The target was bacterial aspartate 1-decarboxylase.

Target sequence: MQRNMLRAKLHRATVTQADLDYEGSCGIDEDLLDAADMREYEKIELYNVNNGERFSTYIIKGKRGSGEISLNGAAARRAHVGDKLIICTYAPMNEEEVANYKPKIVLLGDGNRIKEIKAV

Starting nanobody, numbered sequentially along the chain: QVQLQESGGGLVQSGGSLRLSCAASRNISKFLMMGWYRQAPGNQRELVASIYNDGSTRYVDSVKGRFTISRDIAENTVYLQMNSLNPEDTAVYYCKGIYNEGDRNYSYWGKGTQVTVSS

Predicted structure:
Amino acid sequence: MQRNMLRAKLHRATVTQADLDYEGSCGIDEDLLDAADMREYEKIELYNVNNGERFSTYIIKGKRGSGEISLNGAAARRAHVGDKLIICTYAPMNEEEVANYKPKIVLLGDGNRIKEIKAV
Amino acid sequence: QVQLQESGGGLVQSGGSLRLSCAASRNISKFLMMGWYRQAPGNQRELVASIYNDGSTRYVDSVKGRFTISRDIAENTVYLQMNSLNPEDTAVYYCKGIYNEGDRNYSYWGKGTQVTVSS
């Protein structure tokens, strides 16, 4: 039996750019990807804290150290620059994997600076 | 302000082992994350393994079961044990750390150490 488990989260990421005319994706600073153990082209679920929108897209690498969280294409209609997002990945896991796993949780502060990296 | 220095690279035959060391000038328990990256000529630098402040580790698929990242807090050193090496592992290996300095985080990189795996 496979369970779809929260694998990693960027908590309260600030949208830095929204570009309706670019192909849909989410650009994420590579340091944030490393901290959260996220990969380019991985599917993400995004929850907008400011307006309640929930949507999905895929990751594109953003400039390392920039603090970039950019929404492109259709996703740009779901948020404004300055909005806070919860960005999650999920993975199917069997019962053995579930028993031995901890999700990677990255808490962000001003400028998308990493405040804390924790496992729950 | 933080300095990271890699060592332990060299030439090794296929199937061999090496242990890389990354010595830090600051207390490594203060890093939010440390990791090993590698860059082959003509390629981008890629993540190999990381260790987080809670001791948890992550690996890319190509090295799982062969490489082990670890740390010795008393020695301020992070290690990469590399077993069952093959020629595709040939690269310059870099140590990286994300360090919190009060109200900011900073990323620090070492200067790299060459690993060459002969067939």
């Amino acid at each position: 039996m496979q369970r779809n488990m929260l694998r990693a989260k960027l908590h309260r990421a600030t949208v830095t750019q929204a570009d309706l005319d670019y192909e849909g994706s989410c650009g994420i600073d590579e340091d944030l990807l490393d901290a959260a153990d996220m990969r380019e082209y991985e599917k993400i679920e995004l929850y907008n804290v400011n307006n309640g929108e929930r949507f999905s897209t895929y990751i594109i690498k953003g400039k390392r150290g920039s603090g970039e969280i950019s929404l492109n294409g259709a996703a740009a209609r779901r948020a404004h620059v300055g909005d806070k997002l919860i960005i999650c990945t999920y993975a199917p896991m069997n019962e053995e994997e579930v028993a031995n796993y901890k999700p990677k949780i990255v808490l962000l502060g001003d400028g998308n600076r990493i405040k804390e990296i924790k496992a729950v | 302000q933080v300095q990271l220095q890699e060592s332990g690279g060299g030439l090794v035959q296929s199937g061999g082992s090496l242990r890389l060391s990354c010595a830090a000038s600051r207390n490594i328990s203060k890093f939010l994350m440390m990791g090993w990256y590698r860059q082959a000529p003509g390629n981008q630098r890629e993540l190999v393994a990381s260790i987080y402040n809670d001791g948890s580790t992550r690996y890319v698929d190509s090295v799982k079961g062969r490489f082990t990242i670890s740390r010795d807090i008393a020695e301020n050193t992070v290690y990469l044990q590399m077993n069952s090496l093959n020629p595709e592992d040939t690269a310059v290996y870099y140590c990286k750390g994300i360090y919190n300095e009060g109200d900011r985080n900073y990323s620090y990189w070492g200067k790299g150490t060459q690993v060459t795996v002969s067939s």

All structures and outcomes described here were predicted by a model, and none was measured in the laboratory.

The first design changed the nanobody by R104K and was, by the model, about as likely to bind as the starting sequence. Arginine and lysine each only grazed target R113, so the exchange preserved a positive charge at a position that appeared to contribute little. The starting nanobody remained the parent sequence.

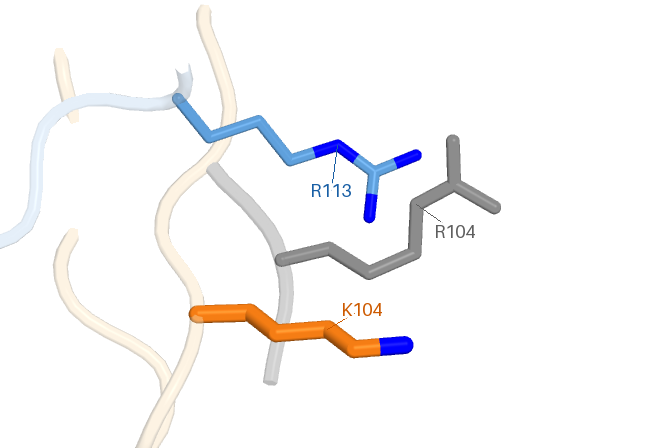
Binder change R104K beside target R113, with the old side chain in gray, the new one in orange and the target in blue. Each close-up shows one of several predicted models, with close polar atoms joined by dashes; the description keeps to bonds found in a majority of the models.

Combining Y52F with D103G made the nanobody less likely to bind in the model, and neither change was kept. In CDR2, Y52 had hydrogen-bonded to the backbone of target D34 and rested against target A35, K104 and I117. Phenylalanine, lacking the hydroxyl, lost that bond and lay against target D37 and K104. In CDR3, glycine gave up the backbone hydrogen bond from D103 to target R113 and may have loosened the loop. Either change could have caused the decline.

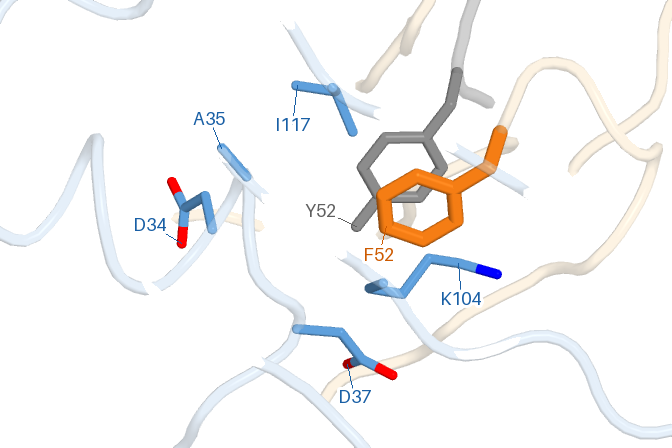
Binder change Y52F with target D34, A35, D37, K104 and I117.

With N105M alone, predicted binding became far less likely, and the parent sequence was retained. N105 in CDR3 had lain against target R113 and I114 and hydrogen-bonded to the I114 backbone, whereas the methionine variant could not be placed reliably on the target. Methionine is longer and has no amide, which suggested that this stretch of target backbone needed a compact polar partner.

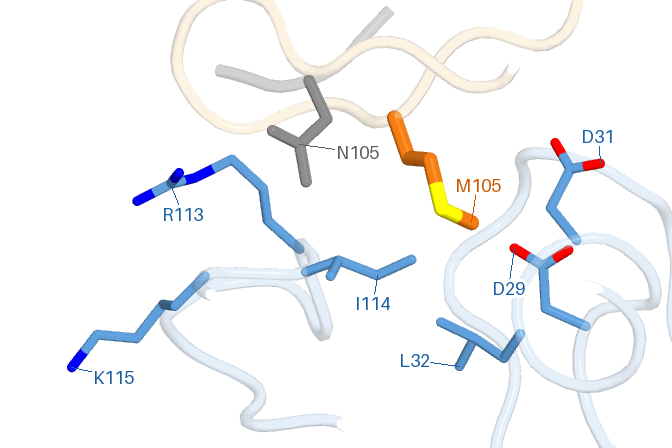
Binder change N105M with nearby target residues, including R113, I114 and K115.

A design carrying N100H and D103E was far less likely to bind than the parent sequence, according to the model, and was dropped. N100 had only brushed target I114 and K115, while D103 had formed a backbone hydrogen bond with target R113. No dependable complex emerged for the variant. Both replacements were larger and might have disturbed the shape of CDR3, but the sparse original contacts did not explain so large a loss.

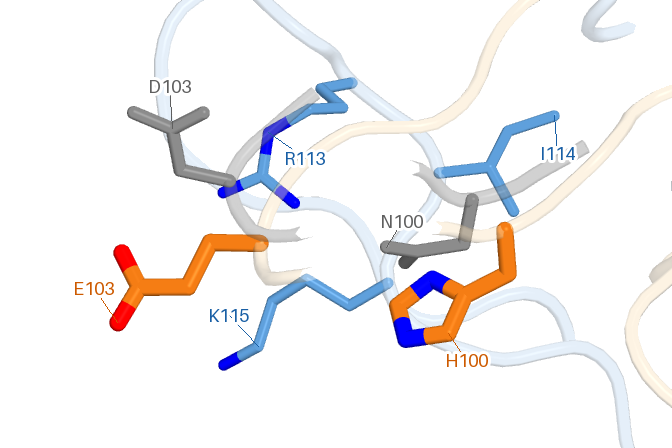
Binder changes N100H and D103E, laid onto the parent pose, with target R113, I114 and K115.

The pair M33F and S56D gave a design that the model judged more likely to bind. In CDR1, M33 had touched target D34, and the phenylalanine ring covered both D34 and A35 on that helix. In CDR2, aspartate turned the serine's hydrogen bond with target K104 into a salt bridge. Binder L47 also came against target D34, although binder K96 lost its salt bridge to that residue and binder D103 lost its bond to target R113. Broader packing and better charge pairing were both plausible sources of the gain, and the two changes entered the parent sequence together.

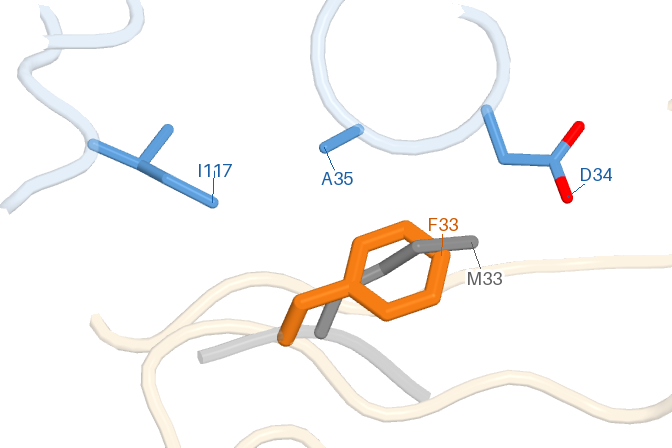
Binder change M33F with target D34, A35 and I117.

Introducing L32A, F33D and Y52R left the nanobody far less likely to bind, by the model, so the set was discarded. In the parent sequence, these residues had formed a largely nonpolar surface: L32 met target I117, F33 met target D34 and A35, and Y52 met target A35, K104 and I117. The variant had no well-defined position on the target. It shortened one side chain, put an acid near target D34 and put a base near target K104, so lost packing and charge repulsion could both have contributed.

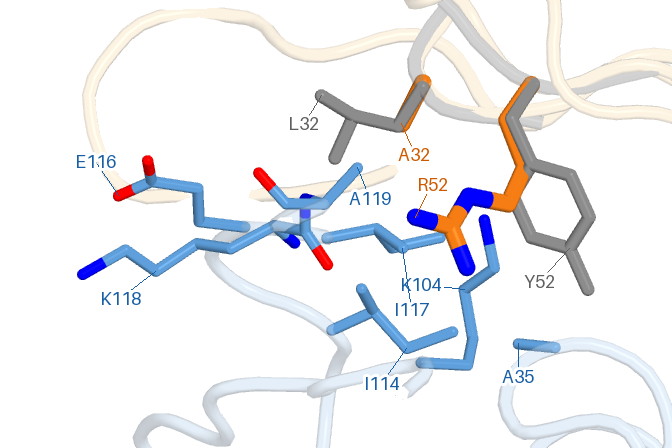
Binder changes Y52R and L32A, laid onto the parent pose, with target residues including A35, K104, I114 and I117.

The model rated a design with Y52H and R58L far less likely to bind, and the parent sequence stood. Binder R58 had formed a salt bridge with target D37, despite lying near the positive charges of target R7 and K104. Leucine could not supply that pairing, and histidine offered a smaller, more polar ring where Y52 had covered target A35, K104 and I117. Without a trustworthy structure of the variant, these explanations remained inferences.

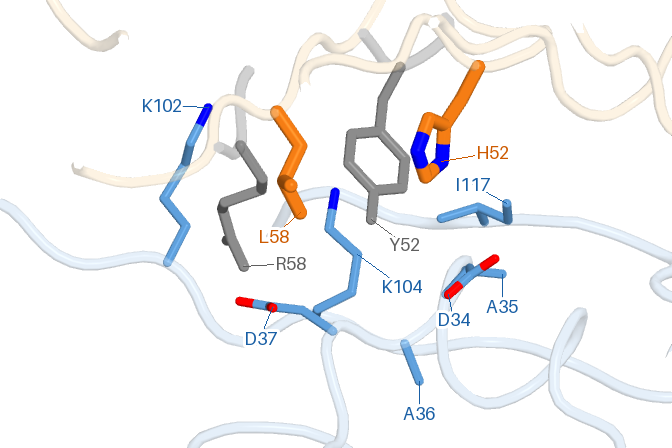
Binder changes Y52H and R58L with target residues including A35, D37, K104 and I117.

The single change K96L made the nanobody more likely to bind in the model and was carried forward. At the base of CDR3, lysine had formed a salt bridge with target D31 but had also sat close to the positively charged target R64. Leucine packed against R64 instead, and binder I98 gained contact with target D31. Relief of repulsion, together with nonpolar contact along the arginine side chain, apparently outweighed the lost salt bridge.

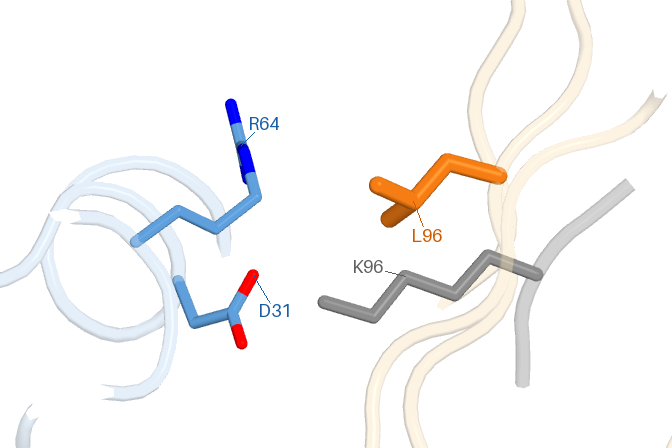
Binder change K96L with target D31 and R64.

At the same position, L96Q produced a design predicted to be less likely to bind, and leucine was kept. Glutamine made no persistent contact with the target, so the packing against target R64 disappeared, as did the contact between binder I98 and target D31. Because glutamine is also uncharged, the comparison suggested that leucine's nonpolar surface mattered in addition to the removal of lysine's charge.

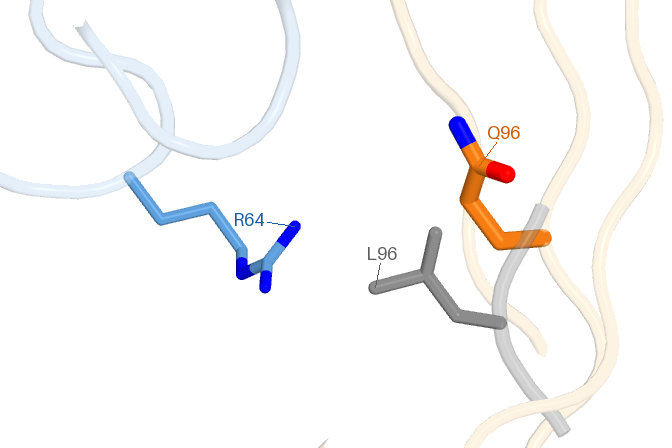
Binder change L96Q with target R64.

Together, L32F, Y52F and N53S yielded a design that was more likely to bind, by the model, and it became the parent sequence. Where L32 had contacted only target I114, F32 spread across I114, K115 and I117 on the target strand. F52 gave up hydrogen bonds to the backbone of target D34 and A35 but stayed against target A35, K104 and I117. S53 scarcely reached target I117, while its binder neighbor D54 gained a salt bridge to target K104. The wider aromatic contact was a plausible benefit, although no change was isolated. Y52F had also appeared in an earlier, poorer design, so its value may have depended on the surrounding residues.

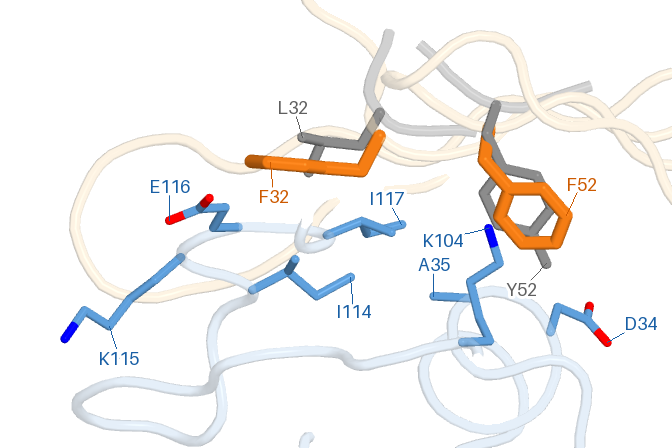
Binder changes Y52F and L32F with target residues including A35, K104, I114, K115 and I117.

After the changes D56N, N105T and S107A, modelled binding was far less likely, and none was adopted. Each altered a polar contact: the salt bridge from D56 to target K104, the hydrogen bonds from N105 to the backbone of target N112 and I114, and the hydrogen bond from S107 to target D31. The model found no convincing arrangement for the complex. Removing a charge, an amide and a hydroxyl at once probably undermined both CDR2 and CDR3.

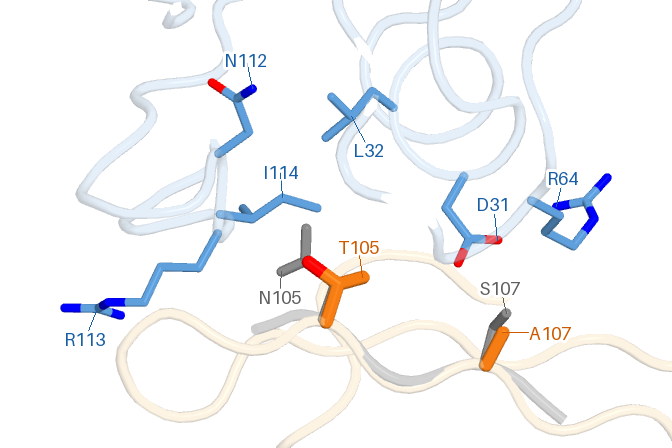
Binder changes N105T and S107A, laid onto the parent pose, with target residues including D31, N112, R113 and I114.

A design bearing R58F, D103E and S107G came out far less likely to bind in the prediction and was set aside. R58 had paired with target D37 and hydrogen-bonded to the backbone of target K102, neither of which a phenylalanine side chain could do. Glycine removed the hydroxyl that S107 had offered target D31, while D103 had been only marginally involved. The variant's placement was uncertain, but the lost polar contacts offered a reasonable explanation.

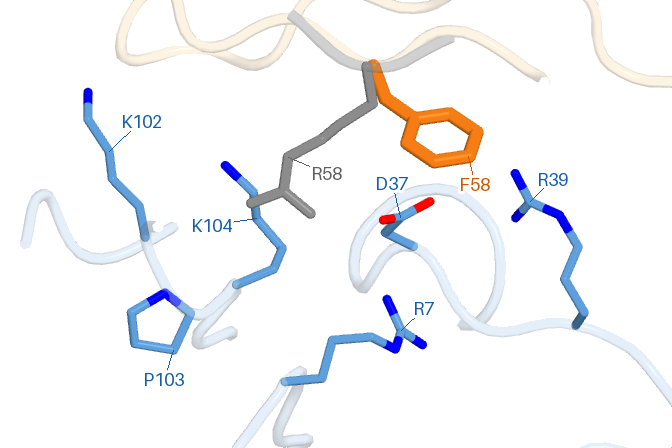
Binder change R58F, laid onto the parent pose, with target residues including R7, D37, K102 and K104.

With I98F and D103Y, the nanobody was far less likely to bind, by the model, and the parent sequence was unchanged. I98 had rested on target D31, and phenylalanine extended that contact to target A35 and I114. Y103 only skimmed target R113. Elsewhere, binder D54 lost its salt bridge to target K104, and binder N105 lost its hydrogen bond to the backbone of target N112. The bulkier rings may have shifted the binder, adding packing at the expense of polar contacts.

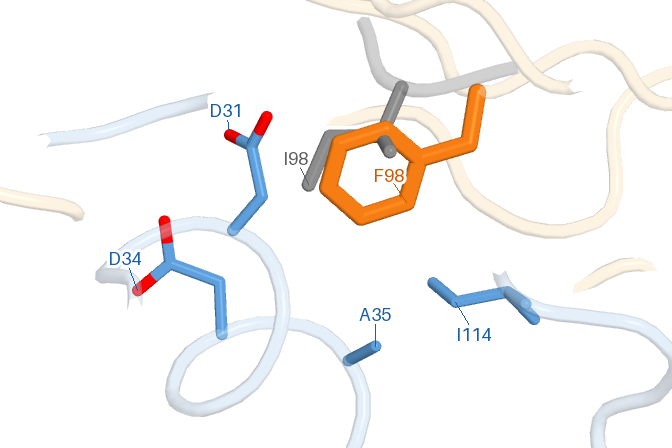
Binder change I98F with target D31, D34, A35 and I114.

The combination of F33L, S53I and S107T was predicted to be far less likely to bind and was not retained. Local contacts changed little: L33 still met target D34 and A35, I53 still only grazed target I117, and T107 kept the hydrogen bond to target D31 while adding contact with target R64. However, the links from binder D54 to target K104 and from binder R58 to the backbone of target K102 were lost. A displaced CDR2 was therefore possible, but the contacts did not fully account for the size of the drop.

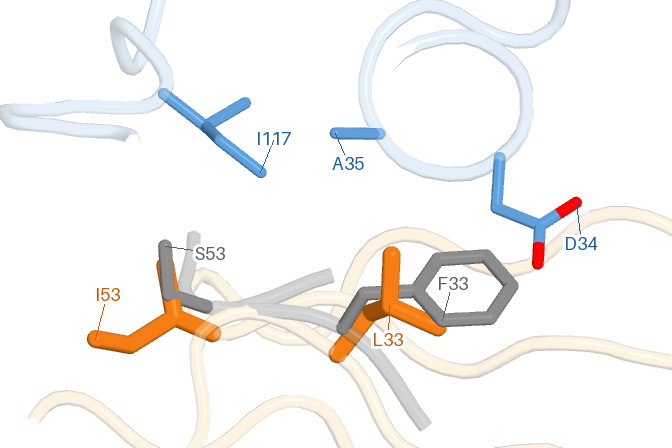
Binder changes F33L and S53I with target D34, A35 and I117.

Making F32Y, D103N and N105T together rendered binding far less likely in the model, and the design was rejected. Y32 kept contact with target I114 and I117 but not K115, and N103 remained peripheral. T105 preserved the hydrogen bond to the backbone of target I114 but lost the one to target N112, perhaps because threonine has a shorter reach than asparagine. Binder F52 also parted from target I117, and binder R58 from the backbone of target K102. These small losses may have added up.

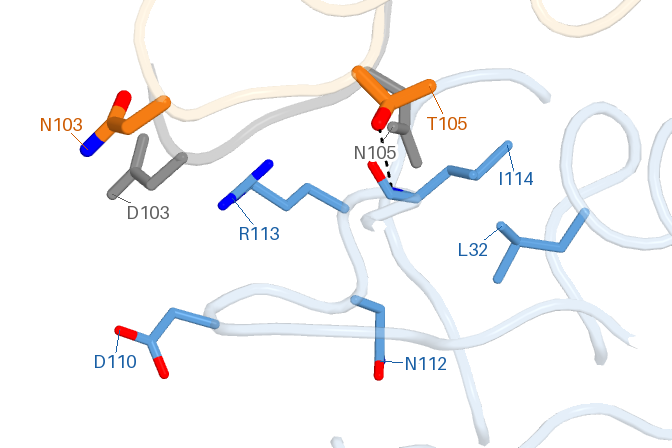
Binder changes N105T and D103N with target residues including D110, N112, R113 and I114.

The CDR2 changes F52E, D56S and R58K gave a design far less likely to bind, by the model, and were not carried forward. No reliable binding geometry was obtained. Glutamate put a charge where F52 had covered target A35, K104 and I117, and serine could not maintain the salt bridge from D56 to target K104. Lysine kept the positive charge of R58 but lacked its branched head, which may have been needed to engage target D37 and the backbone of target K102 together.

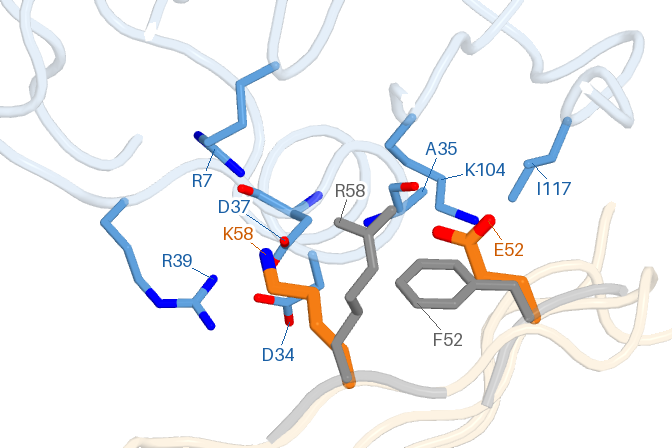
Binder changes R58K and F52E, laid onto the parent pose, with target residues including A35, D37, K104 and I117.

For F32I with N100R, the model indicated that binding was far less likely, and the parent sequence was kept. F32 had spanned target I114, K115 and I117, and N100 had by then formed a hydrogen bond to the backbone of target I114. The variant could not be positioned with confidence. Isoleucine presumably covered less of the strand, while arginine brought a long, positive side chain toward target R113 and K115.

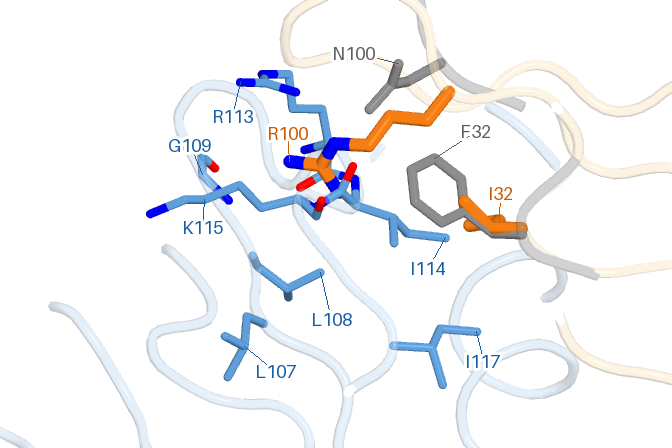
Binder changes F32I and N100R, laid onto the parent pose, with target residues including R113, I114, K115 and I117.

The best design overall carried L32F, M33F, Y52F, N53S, S56D and K96L. By the model, it was far more likely to bind than the starting nanobody, and its interface was predicted with confidence.

Final sequence: QVQLQESGGGLVQSGGSLRLSCAASRNISKFFFMGWYRQAPGNQRELVASIFSDGDTRYVDSVKGRFTISRDIAENTVYLQMNSLNPEDTAVYYCLGIYNEGDRNYSYWGKGTQVTVSS

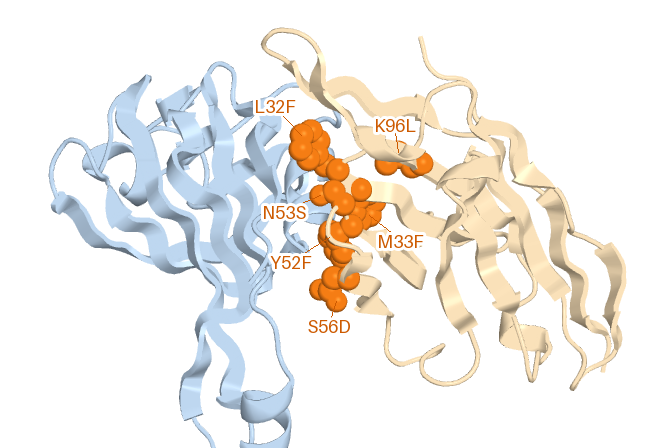
The whole final complex, with the target in pale blue, the binder in pale orange and the side chains that differ from the start as orange spheres.

The predictions favored aromatic side chains at binder positions 32, 33 and 52, covering the target helix at D34 and A35 and the target strand from I114 to I117. Beside this patch, they favored complementary charges, with binder D54 and D56 facing target K104 and binder R58 facing target D37. At binder position 96, leucine was preferred to lysine or glutamine, joining framework W109 against target R64. The best design also retained compact amides at binder N100 and N105 for the target backbone at N112 and I114, hydroxyls at binder Y37 and S107 for target D34 and D31 respectively, and binder I98 against target D31.

The predictions disfavored designs that put charges into the aromatic patch, replaced binder R58, N105 or S107, or enlarged binder residues 98, 100 or 103. Most of these changes were made in combination, so the clearest individual preferences were for leucine at binder position 96 and asparagine at 105.